How does a helical binder grip a site where charged side chains, greasy patches and the polar backbone of β-strands lie side by side? That is the problem posed by this target, a LytTR family transcriptional regulator from Taibaiella lutea. All structures and outcomes here are computed, not measured.

Target sequence: MSNDTTNKSFSRHLENNRELFIKTGVRYEKLDLTNLLFVQTEGKYIALHFKDGKRLLRVSLVNFLKESSHLNLIRIHKGFAINTDYINSYTSQEVTVLDNEIPIGRSYKGNWVNYLNKTNKKNLGR

Starting minibinder, 66 residues: MIIYFGDKEMSPKEAEKVFEQMLEIAEREGNERNIERIMEAMNEMIEAERKGKKRLSFSEELLSLQ

The predicted pose of the binder on its target:
Amino acid sequence: MSNDTTNKSFSRHLENNRELFIKTGVRYEKLDLTNLLFVQTEGKYIALHFKDGKRLLRVSLVNFLKESSHLNLIRIHKGFAINTDYINSYTSQEVTVLDNEIPIGRSYKGNWVNYLNKTNKKNLGR
Amino acid sequence: MIIYFGDKEMSPKEAEKVFEQMLEIAEREGNERNIERIMEAMNEMIEAERKGKKRLSFSEELLSLQ
């Protein structure tokens, strides 16, 4: 069984919209992606960070973002994407997602500015 | 929680370091089977710790991936 099993499980999650099955030992565990705070790449795998801990998934950050376009994730750093539903505050250099400070990468500042512009047009101060 | 590889005991933090070393080697070698085995074990450890389990055992053969 190759890494394609993880990708196939991720693809089947798209049918369920908000759920992902990952393998833990011999069983598959269901994850509720609406609770996902941010994603961190660690090379050929990513860490999905939830309020109650992280879970590891063997897929690239790029591919994960492609397959999870329904989620409110934006990439703000070469190593991080954040769920905008959980943003608490930000500075010019970082975004705080609940209690996690995530850096804004120079090459990804455009993504962050686009989010701010769209949110400002929707009266972000509300 | 205590992690066992066969008879060898270690803490979850020590086991995490061991798994990370195993992953680095497996990725350098392009050994997809071993990468998957290590990832599954790491997720099992994360879940066991979240569930409050006191013990988690892996085969001692898994240490050969270091």

Each round makes one mutation in the binder and compares the result with the reference, the best design so far.

## Round 1: Asn43

Q: With threonine in place of Asn43, is the design better, worse or tied?

A: Worse, by prediction. Asn43, on helix 2, rests against target Leu56 and hydrogen-bonds to its backbone. The variant cannot be placed reliably, perhaps because the shorter, branched threonine cannot reach that backbone.

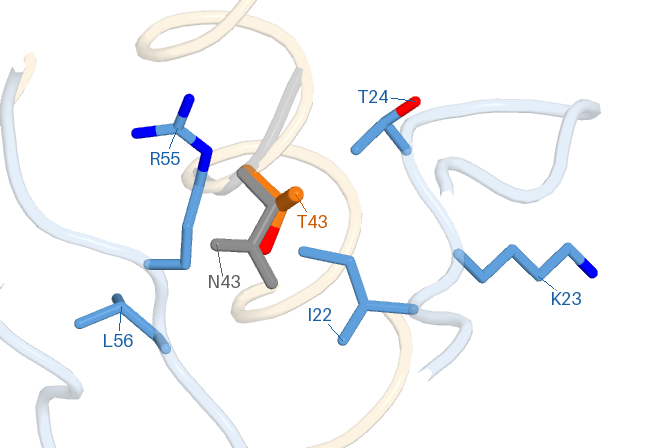
Threonine (orange) in place of Asn43 (gray), overlaid on the reference pose, with target Thr24, Arg55 and Leu56 in blue. Only one of the repeated predictions is pictured each time, with dashes for its possible hydrogen bonds; the text goes by what most predictions agree on, which may be fewer bonds.

## Round 2: Glu32

Q: Does tyrosine in place of Glu32 disrupt association with the target?

A: No, predicted association is about the same. This helix 2 position trades a salt bridge with target Arg58 for contact with target Gly25. The binder shifts, its Glu27 pairing with target Arg58 and its Glu36 with target Arg27, while its Glu16 loses target Lys54. These changes may cancel out.

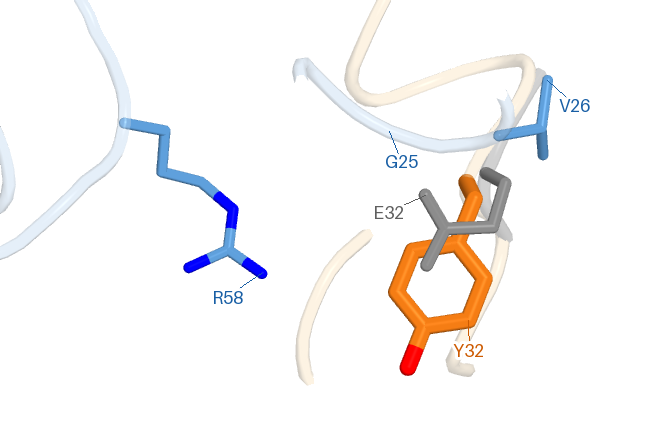
Tyrosine in place of Glu32, shown in the new pose with target Gly25, Val26 and Arg58.

## Round 3: Leu23

Q: Is there any binding benefit from lysine in place of Leu23?

A: None; it is a predicted liability. Leu23, on helix 1, lies against target Tyr45, and with lysine no dependable pose emerges. That aromatic ring probably prefers a nonpolar neighbor here.

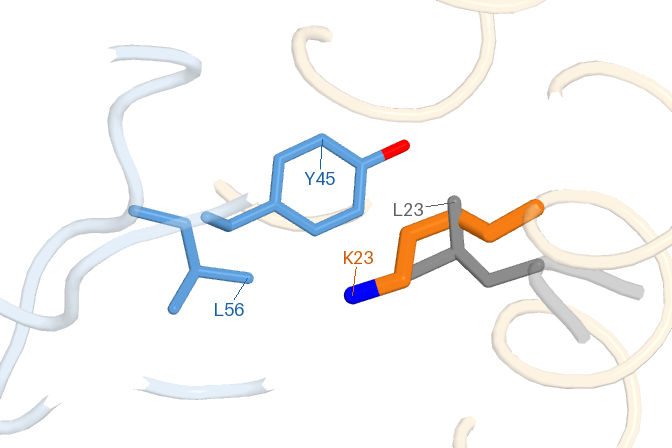
Lysine in place of Leu23, with target Tyr45 and Leu56.

## Round 4: Glu32

Q: What does glutamine in place of Glu32 do to target engagement?

A: Little change is predicted. The neutral amide gives up the bridge to target Arg58 and finds no lasting partner. Elsewhere, binder Arg50 meets target Asp52, and binder Glu16 loses its bridge.

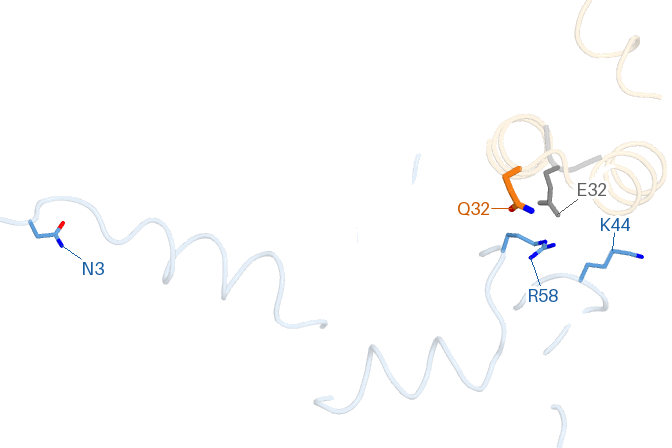
Glutamine in place of Glu32, with target Lys44 and Arg58.

## Round 5: Asn43

Q: Does leucine in place of Asn43 enhance affinity over the reference?

A: No, predicted affinity is diminished, and the pose is uncertain. Leucine is close to asparagine in size, but its side chain cannot hydrogen-bond to target Leu56, suggesting that filling the space is not enough.

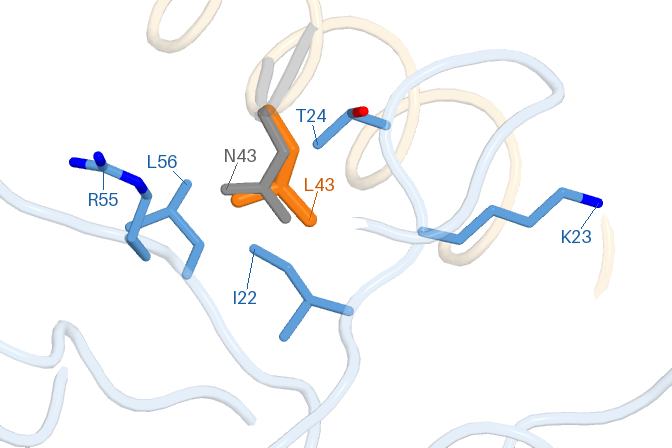
Leucine in place of Asn43, overlaid near target Thr24 and Leu56.

## Round 6: Met42

Q: Better, worse or a tie: how does serine in place of Met42 fare?

A: The model rates it worse. Met42, on helix 2, presses against target Leu56. Small, polar serine probably leaves that leucine uncovered, though the variant's placement is too doubtful to show this.

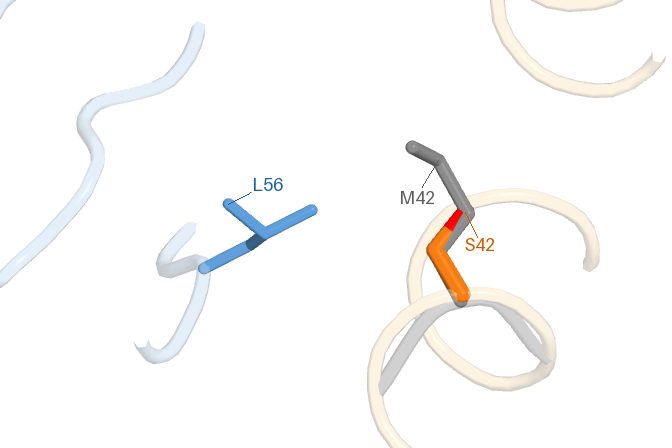
Serine in place of Met42, overlaid near target Leu56.

## Round 7: Asn43

Q: Is association disrupted by glycine in place of Asn43?

A: Yes, modelled association is severely disrupted, with no credible pose. Glycine removes the side chain that holds target Leu56 and may also loosen the helix.

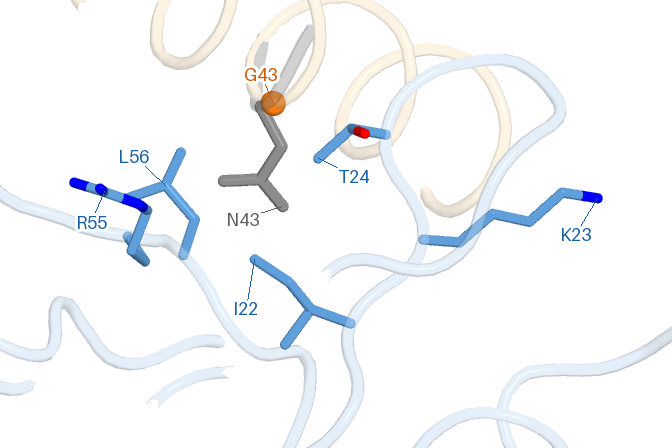
Glycine in place of Asn43, overlaid near target Arg55 and Leu56.

## Round 8: Met39

Q: Does binding gain anything from arginine in place of Met39?

A: No, it is a large predicted liability. Met39, on helix 2, nestles among target Tyr45, Leu56, Leu57 and Arg58. The variant has no clear placement, plausibly because arginine brings charge into a largely nonpolar patch beside another arginine.

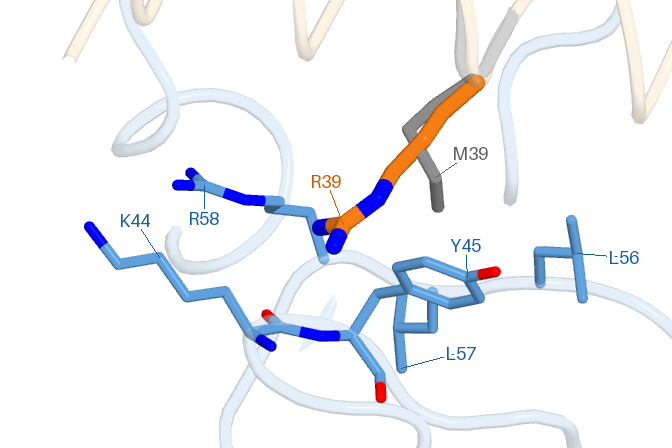
Arginine in place of Met39, overlaid near target Tyr45, Leu56 and Arg58.

## Round 9: Glu32

Q: What follows for engagement with aspartate in place of Glu32?

A: Probably no change, according to the model. The shorter acid makes no stable contact, and binder Glu16 again parts from target Lys54. Both that bridge and the one to target Arg58 appear dispensable.

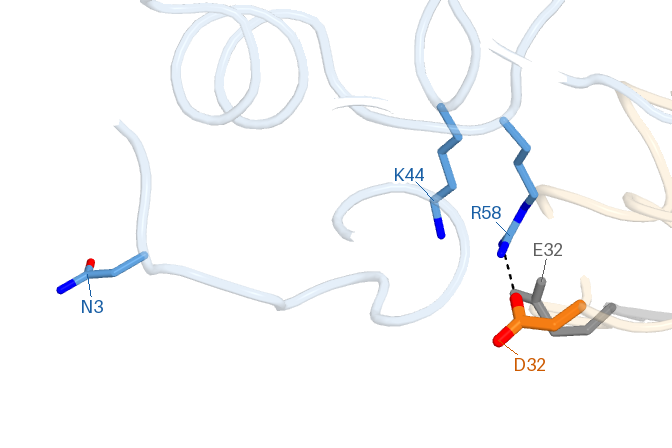
Aspartate in place of Glu32, with target Lys44 and Arg58.

## Round 10: Glu47

Q: Is affinity higher with valine in place of Glu47?

A: Yes, predicted affinity is enhanced. Glu47, on helix 2, sits near the likewise negative target Glu29. Valine presumably relieves that repulsion, and it leans on target Arg55. Binder Glu40 and Arg50 gain hydrogen bonds to the backbone of target Gly25 and Asp52 respectively, binder Asn43 touches target Thr24, and binder Glu16 loses its bridge. This variant replaces the starting design as the reference.

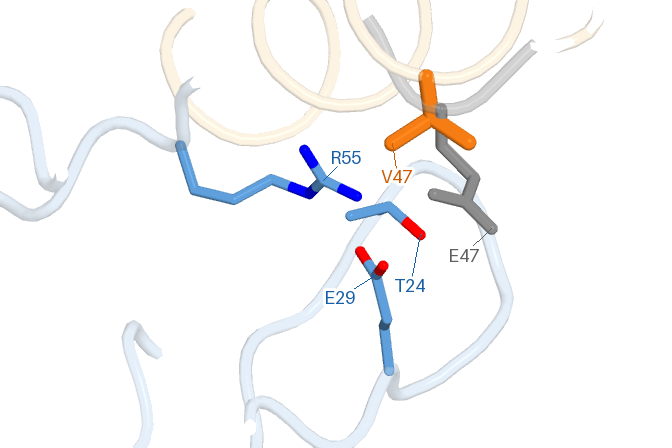
Valine in place of Glu47, with target Thr24, Glu29 and Arg55.

## Round 11: Met39

Q: Would you call lysine in place of Met39 better, worse or a tie?

A: Far worse, as computed, and the binder finds no convincing seat. Lysine is as flexible as methionine, but its charged tip probably suits the patch around target Tyr45 and Leu56 poorly.

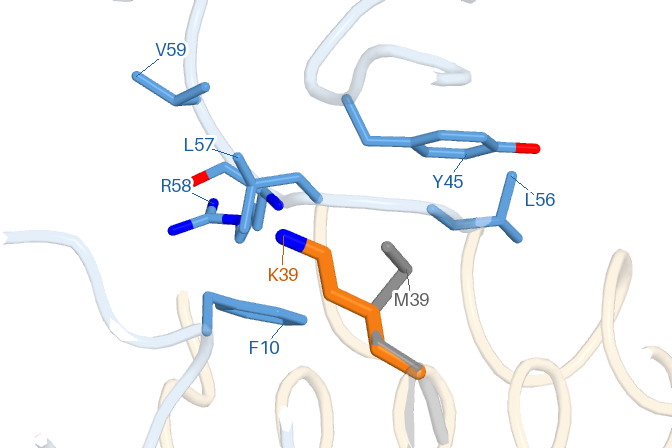
Lysine in place of Met39, overlaid near target Tyr45, Leu56 and Arg58.

## Round 12: Asn43

Q: With Val47 now in the binder, does threonine in place of Asn43 disrupt association?

A: Yes, predicted association suffers greatly, and the pose is again unreliable. In this reference Asn43 contacts target Thr24 as well as Leu56, so there may be more to lose.

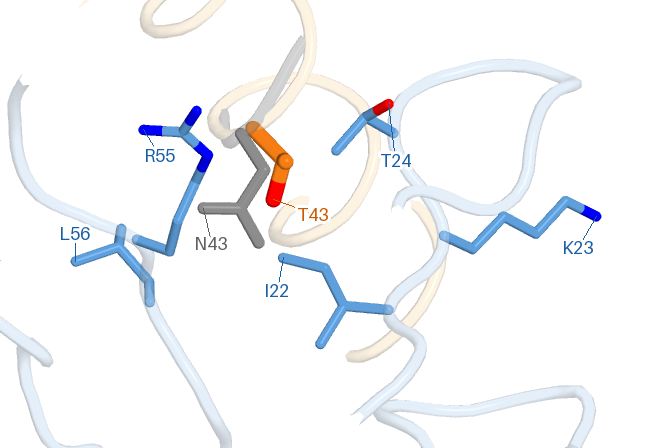
Threonine in place of Asn43, overlaid near target Thr24 and Leu56.

## Round 13: Glu36

Q: Any binding benefit from arginine in place of Glu36?

A: None; the model finds it harmful and cannot settle on a pose. Glu36, on helix 2, has no consistent target partner in the reference, so the contacts do not explain this result.

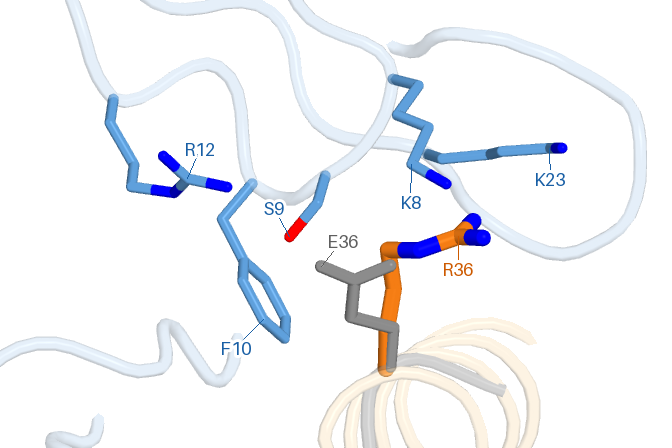
Arginine in place of Glu36, overlaid near target Lys8, Arg12 and Lys23.

## Round 14: Glu40

Q: How does engagement respond to serine in place of Glu40?

A: Stronger engagement is predicted. This helix 2 position keeps its contact with target Lys23 and its backbone-to-backbone hydrogen bond with target Gly25. Serine's short hydroxyl side chain also bonds to that glycine's backbone, which may explain the gain. Ser40 joins Val47 in the reference.

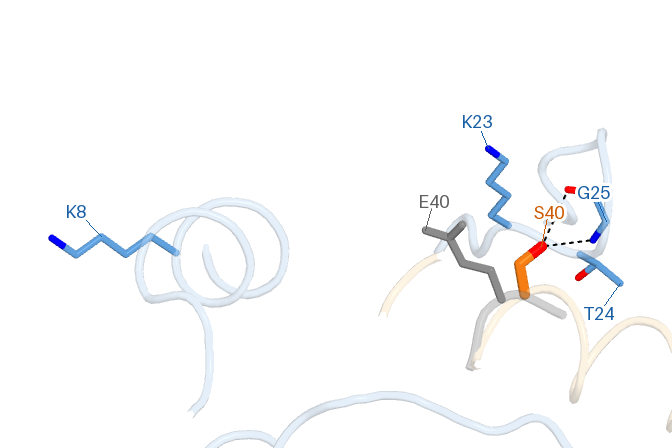
Serine in place of Glu40, with target Lys23, Thr24 and Gly25.

## Round 15: Met39

Q: Does glutamine in place of Met39 raise affinity above the reference?

A: No, computed affinity falls sharply, leaving no trustworthy pose. Glutamine is neutral, so charge alone cannot explain the losses at this position. The patch around target Tyr45 and Leu56 seems to want a nonpolar partner.

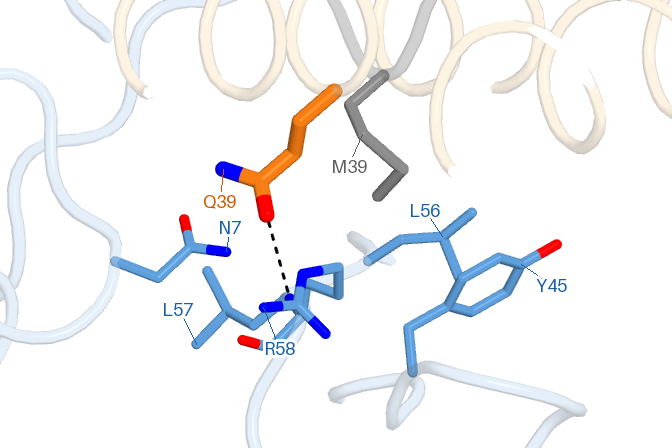
Glutamine in place of Met39, overlaid near target Tyr45, Leu56 and Arg58.

## Round 16: Arg50

Q: Is glutamate in place of Arg50 better, worse or a tie?

A: Far better, by prediction. Arg50, on helix 2, touches target Asp52 and Gly53 and hydrogen-bonds to the aspartate's backbone. Glutamate leaves Asp52 but keeps Gly53, bonds to the backbone of target Lys54 and forms a salt bridge with target Arg55. A negative charge likely suits this basic stretch. The mutation is kept.

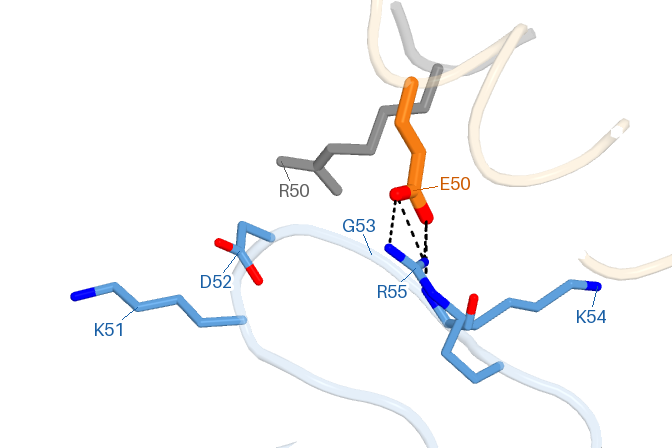
Glutamate in place of Arg50, with target Asp52, Gly53, Lys54 and Arg55.

## What the target wants

The best design carries Ser40, Val47 and Glu50. It is predicted to be far better than the start, and its interface is modelled with confidence.

Final sequence: MIIYFGDKEMSPKEAEKVFEQMLEIAEREGNERNIERIMSAMNEMIVAEEKGKKRLSFSEELLSLQ

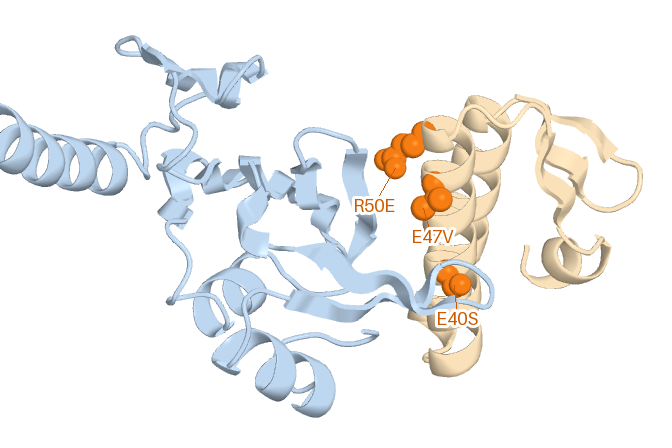
The final complex, with the target pale blue, the binder pale orange and the mutated side chains as orange spheres.

The predictions favor a nonpolar center, with binder Leu23, Met39 and Met42 covering target Tyr45 and Leu56. Binder Ile46 also lies there but is untested. Around this center they favor side chains that hydrogen-bond to the target's backbone: asparagine at binder position 43, serine at 40 and glutamate at 50, which also pairs with target Arg55. At binder position 47, near target Glu29, valine is preferred to glutamate.

On the binder, the predictions argue against polar or charged replacements in the center, especially at Met39, against giving up Asn43, and against arginine at position 36. Position 32 tolerates every replacement tried, a reminder that a salt bridge in a model need not be carrying the interface.